Q: The target is a bacterial Peptidase A2 domain-containing protein: MQLIRRYDLPFTSVSIAYRESTIEIPQVLVDTGSASTVISADLVDSIGIFPLPDDRIVTIRGVGGSEVVFRRRVDFLQVGEKKLTNFELEVGGMDYGFEINGILGMDFLVEAKAIINLHTMSLTFDS

The starting nanobody, numbered sequentially along its chain, is: QVQLVESGGGLVQAGGSLRLSCAASRYGVNLYFGAWFRRAPGKEREFVAAINLGTGRKYYADSVKGRFTISRDHAKNTVSLQMNSLRPEDTAVYYCAIYGLEGEEEEGGLDPYWGQGTRVTVSA

The two are predicted to dock like this:
């Protein structure tokens, strides 16, 4: 599938299913420098993903300060034709200094057997 | 050791406003994240609003967006919830949750400290 180059970085769309709802989220950064996949809380709250009383809050630190996320197991995370079921997302704010809706991290990329071709700006998945 | 004191609950008519406050018992506790939850009679506790105290980013349940505002009070260790355009379905016990550590952040997760709750009743 083709990645979209924005701000000189690779972007894609992801689909998230939670309970009986599905949402497509565009402008997700493909980021091999992130251990985890993080999605904007503002986008997934529409399908019922928000903090629960028993959630733990994880602190993520960056150059611009700290950000907190909560974790949520979703029914699937899908990128193109690749669907991973029972996937654990991190959900929080997106303070990257530019507008993004999420980060597709190494947790997905490794499990999905992703192949990122920067010459062709493509994302494919090994079987 | 950290104790939370909620205040500001009460009886209000539909369309009215209330402001809830949540204060930590110890000065000098570093607050990293604050949240409000509520429990209506016969229901499970549900998320209302949260604030990242480091970045100021705010989170709201769909049922309260545009009506409620979470904020940090000018006083340290205080998280507030401004509730406007109240409806009878907002009737609940409201609980404050504060994620904070004395002097340090903890890698790997922060568990909340919970208040005892403050009752909000919205009459028709």
């Amino acid at each position: 599938m083709q990645l979209i180059r924005r701000y000189d970085l690779p972007f894609t769309s992801v689909s998230i299913a939670y309970r009986e709802s599905t949402i497509e989220i565009p402008q997700v950064l493909v980021d091999t420098g992130s251990a985890s996949t993080v999605i904007s809380a503002d986008l997934v709250d529409s399908i019922g993903i928000f903090p629960l009383p028993d959630d733990r809050i994880v602190t993520i630190r960056g150059v611009g300060g700290s950000e907190v996320v909560f974790r949520r197991r979703v029914d699937f995370l899908q990128v193109g034709e690749k669907k991973l079921t029972n996937f654990e997302l991190e959900v929080g704010g997106m303070d990257y200094g530019f507008e993004i809706n999420g980060i597709l991290g190494m947790d997905f990329l490794v499990e999905a057997k992703a192949i990122i071709n920067l010459h062709t700006m493509s994302l494919t998945f090994d079987s | 050791q950290v104790q939370l004191v909620e205040s500001g609950g009460g009886l209000v008519q539909a369309g009215g406003s209330l402001r809830l406050s949540c204060a930590a018992s110890r000065y000098g506790v570093n607050l990293y994240f604050g949240a409000w939850f509520r429990r209506a009679p016969g229901k499970e506790r549900e998320f209302v609003a949260a604030i990242n105290l480091g970045t100021g980013r705010k989170y709201y349940a769909d049922s309260v967006k545009g009506r409620f505002t979470i904020s940090r009070d000018h006083a340290k260790n205080t998280v507030s919830l401004q509730m406007n355009s109240l409806r009878p379905e907002d009737t609940a016990v409201y609980y404050c949750a504060i994620y904070g550590l004395e002097g340090e952040e903890e890698e790997g997760g922060l568990d909340p400290y919970w208040g005892q709750g403050t009752r909000v009743t919205v009459s028709a």

A: Every structure and effect on binding here is a computational prediction, not a measurement.

Q: The first design changes the nanobody's R to G at position 57 in CDR2 and E to W at position 105 in CDR3. Neither original residue has reliable contacts, since the starting pose is uncertain. Is this an improvement or a regression?

A: A predicted regression, so the start is kept. The pose remains uncertain, leaving no contacts to explain why.

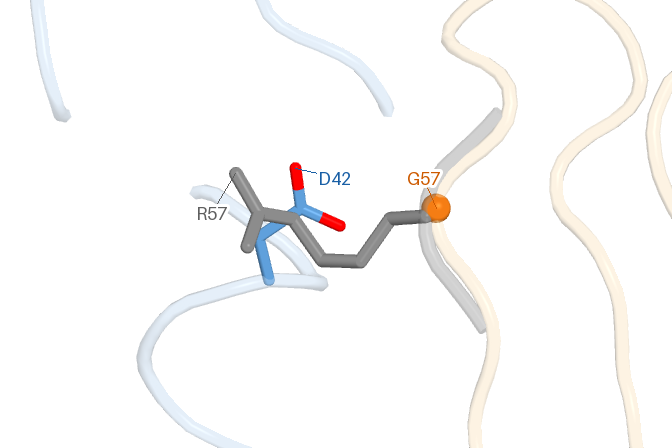
R to G at position 57 near target D42, with the old binder overlaid on the new pose (old side chain gray, new orange, target blue). Only one of the repeated predictions is pictured each time, with dashes for its possible hydrogen bonds; the description keeps to bonds found in a majority of the models.

Q: How would you describe the impact of G to M at position 109, another CDR3 site without reliable contacts?

A: Strongly positive in the predictions, making this the best design so far. A credible pose emerges, with M109 against target R56. A long side chain probably supplies packing that glycine cannot.

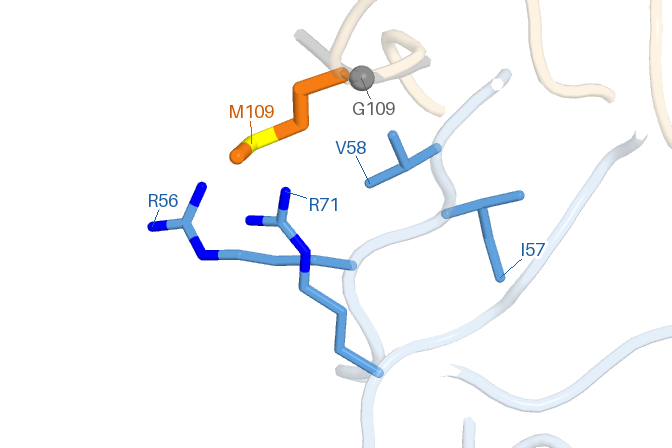
G to M at position 109, with target R56, I57, V58 and R71.

Q: Next come G to S at position 108 and L to F at position 110. Their backbones hydrogen-bond to target T59 and I57, respectively, and L110 rests against target I57, V58 and T59. Which way does binding move?

A: Sharply downward, as modelled, and the pose becomes unreliable. Either larger side chain might disturb backbone pairing with this target strand.

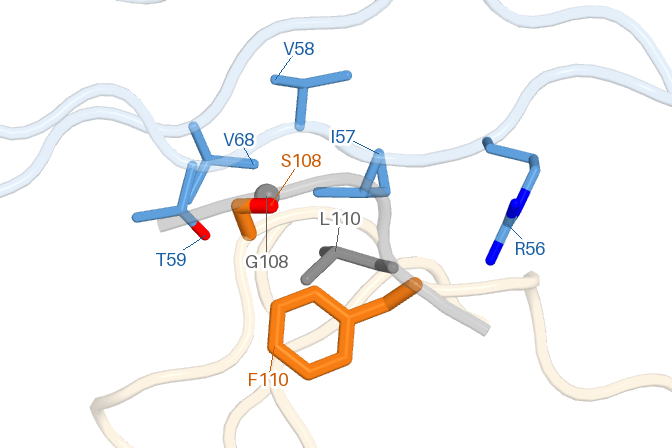
G to S at position 108 and L to F at position 110, with target I57, V58 and T59.

Q: Would L to M at position 101 with G to D at position 108 bind less well? In CDR3, L101 grazes target T59, while G108 pairs with its backbone.

A: Yes, predicted binding is far weaker, and no dependable pose remains. Position 108 may have little room for a side chain, though neither substitution is isolated.

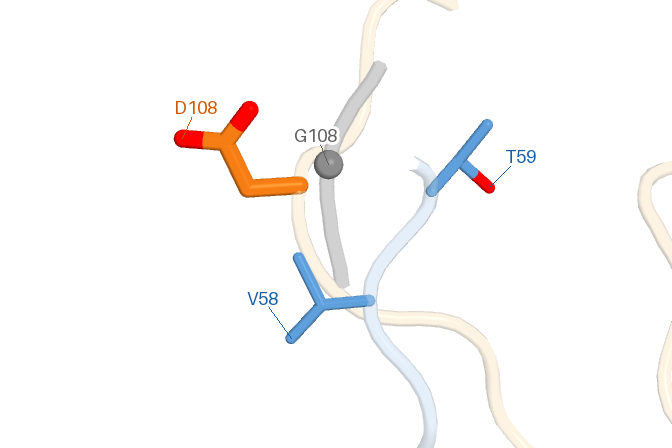
G to D at position 108, with target V58 and T59.

Q: In CDR2, N52 touches target V68, while R57 forms a salt bridge with target D42 and touches target G93. Is N to D at position 52 with R to H at position 57 an improvement or a regression?

A: A predicted improvement, and both carry forward. D52 still touches target V68, while H57 hydrogen-bonds to target D42 and D95. Nanobody F37 also gains contact with target P51. Histidine may fit this acidic patch well, but the credit belongs to the pair.

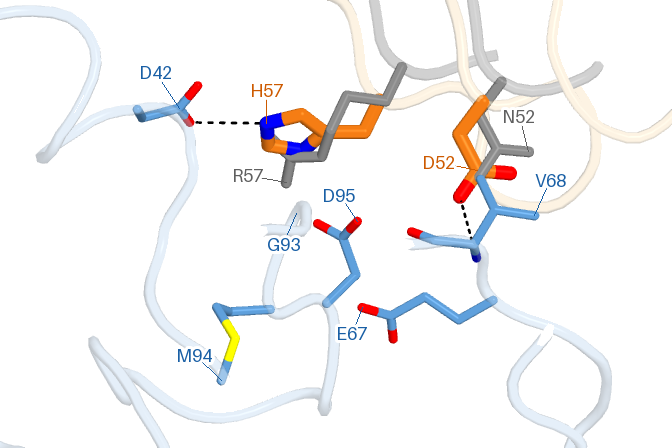
N to D at position 52 and R to H at position 57, with target D42, V68, G93 and D95.

Q: What is the impact of L to R at position 101 with M to E at position 109? L101 now lacks a steady partner, and M109 lies against target R56 and V58.

A: Positive, by the predictions, so this becomes the best design so far. R101 hydrogen-bonds to target T59. E109 preserves the packing and adds salt bridges to target R56 and R71. Matching those positive charges plausibly helps, though either substitution could contribute.

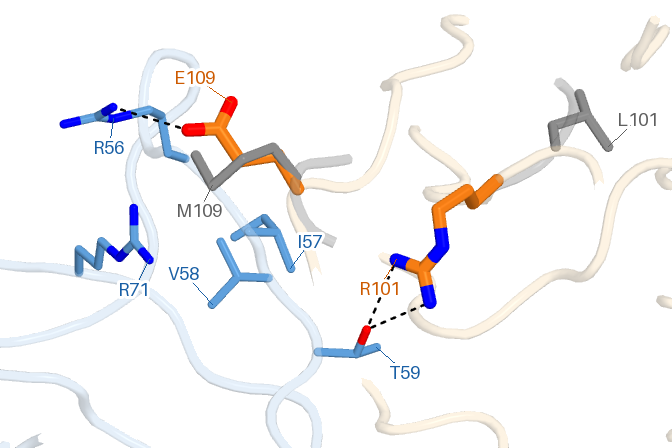
L to R at position 101 and M to E at position 109, with target R56, T59 and R71.

Q: Where do Y to E at position 99 and G to S at position 108 push binding? Y99 in CDR3 contacts target I57, and G108 pairs with target T59.

A: Downward, computationally. Both contacts survive, but nanobody E106 loses its hydrogen bond to target T59, and nanobody E107 leaves target I60. Serine may shift the loop, or glutamate may suit its hydrophobic neighbor poorly.

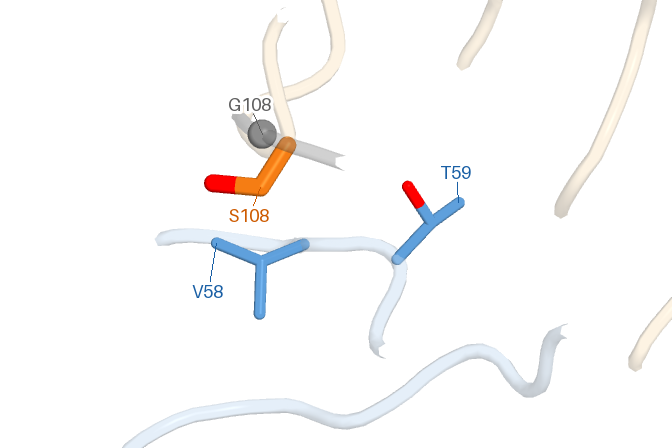
G to S at position 108, with target V58 and T59.

Q: Would Y to W at position 99 with R to A at position 101 bind less well? The old residues contact target I57 and T59, respectively.

A: Yes, that is the prediction. W99 keeps target I57 and hydrogen-bonds to the backbone of target D55, but A101 has no lasting contact. Losing arginine's hydrogen bond and some neighboring CDR3 packing may outweigh the gain.

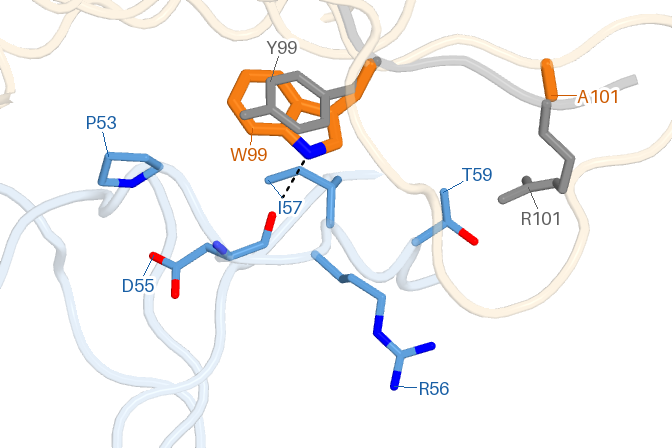
Y to W at position 99 and R to A at position 101, with target D55, I57 and T59.

Q: Consider R to L at position 101 with L to H at position 110. R101 bonds to target T59, and L110 covers target I57 through T59. Improvement or regression?

A: A modelled regression. L101 loses the bond. H110 retains backbone pairing and hydrogen-bonds to target T59, but stops packing against target I57 and V58, which probably prefer a nonpolar partner.

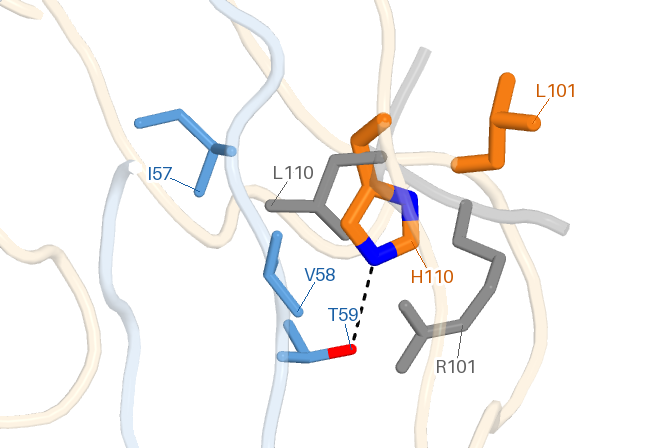
R to L at position 101 and L to H at position 110, with target I57, V58 and T59.

Q: Y59 in CDR2 leans on target A41. What is the impact of Y to R at position 59?

A: Negative, as predicted. R59 gains salt bridges with target D42 and D45, while nanobody T55 and H57 lose their hydrogen bonds to target D95. These contacts do not clearly explain the decline, but complementary charge alone appears insufficient.

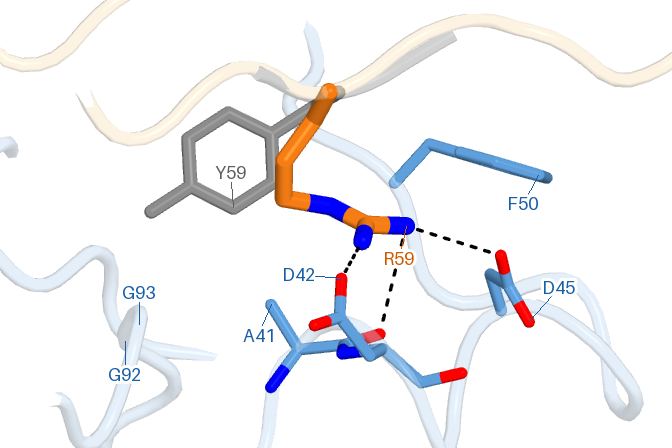
Y to R at position 59, with target A41, D42 and D45.

Q: H57 hydrogen-bonds to target D42 and D95. In which direction does H to F at position 57 push binding?

A: Predicted binding stays about level, so histidine remains. F57 sits against target A41, D42 and G93, and nanobody Y59 gains target P51 and F70. Packing may compensate for the missing hydrogen bonds.

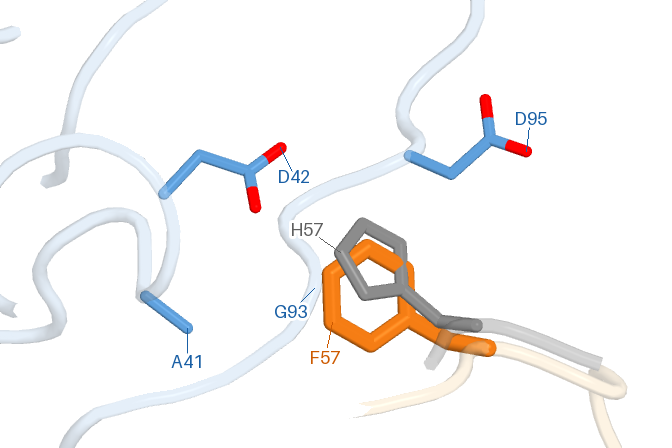
H to F at position 57, with target A41, D42, G93 and D95.

Q: Would F to L at position 33 with H to Y at position 57 bind less well? F33 in CDR1 touches target I57 and V68, and H57 bonds to those same aspartates.

A: Yes, weaker binding is expected. L33 loses target I57, while Y57 touches target A41 and G93 without histidine's bonds. Since phenylalanine is tolerated at 57, reduced packing at 33 is a plausible but unproven cause.

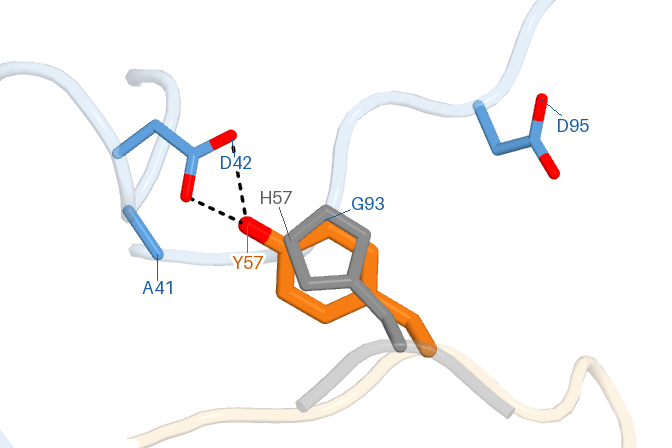
H to Y at position 57, with target A41, D42, G93 and D95.

Q: Is F to W at position 33 with G to H at position 108 an improvement or a regression? F33 covers target I57 and V68, and G108 pairs with target T59.

A: A computed regression, although W33 adds target P51 and H108 keeps the pairing. Nanobody E106 and E107 lose the same contacts as in the design with E99 and S108, again suggesting that replacing glycine distorts the loop.

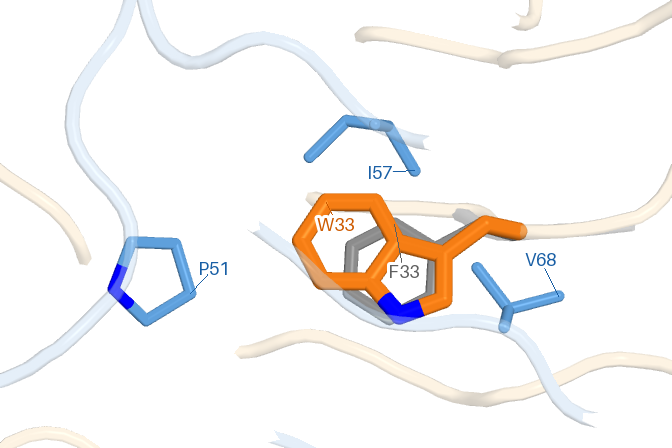
F to W at position 33, with target P51, I57 and V68.

Q: In CDR2, T55 hydrogen-bonds to target D95, and K58 brushes target D42. What is the impact of T to S at position 55 with K to T at position 58?

A: Negligible in the predictions, and neither is kept. Both new residues only skim those partners, suggesting that threonine's bond is dispensable.

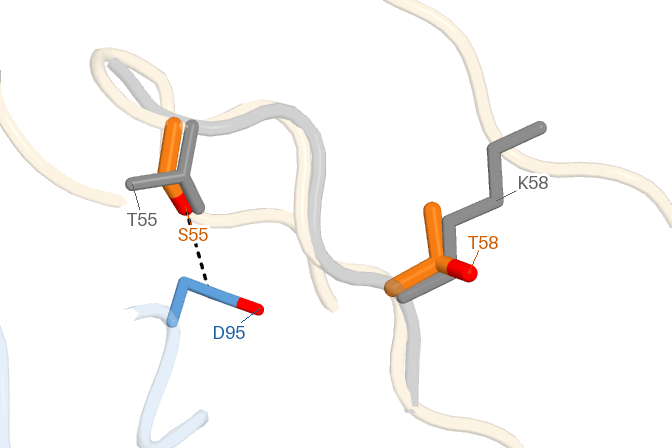
T to S at position 55 and K to T at position 58, with target D95.

Q: Which way do F to H at position 33 and D to S at position 52 push binding? Both old residues touch target V68, and F33 also meets target I57.

A: Steeply downward, as modelled. H33 keeps its contacts, S52 hardly reaches target V68, and the hydrogen bonds to target D95 disappear. A more polar ring and thinner packing may suit this hydrophobic patch poorly.

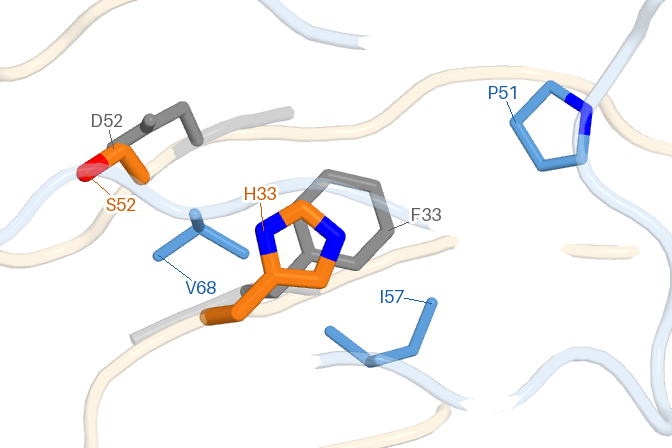
F to H at position 33 and D to S at position 52, with target P51, I57 and V68.

Q: Which design is best overall?

A: The one with N to D at position 52, R to H at position 57, L to R at position 101 and G to E at position 109, predicted to bind far better than the start: QVQLVESGGGLVQAGGSLRLSCAASRYGVNLYFGAWFRRAPGKEREFVAAIDLGTGHKYYADSVKGRFTISRDHAKNTVSLQMNSLRPEDTAVYYCAIYGREGEEEEGELDPYWGQGTRVTVSA

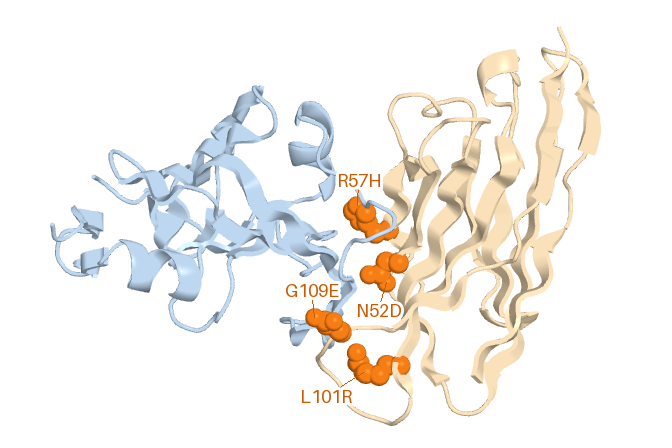
The final complex, with the target pale blue, the nanobody pale orange and substituted side chains as orange spheres.

Q: What does this target want from a binder?

A: The predictions favor CDR3 backbone pairing along target I57 through T59, with glycine at nanobody position 108 and leucine at 110. Alongside, they favor a long side chain at 109, glutamate facing target R56 and R71, together with arginine at 101 reaching target T59.

Aromatic nanobody F33 and Y99 cover target I57, nanobody D52 meets target V68, and framework F37, F47 and W114 rest on the target's F50 through P53 loop. Nanobody position 57 accepts histidine or phenylalanine.

The predictions argue against arginine at 59. Less certainly, because those substitutions come in pairs, they also disfavor replacing G108 or L110, shortening R101, or making position 33 smaller or more polar.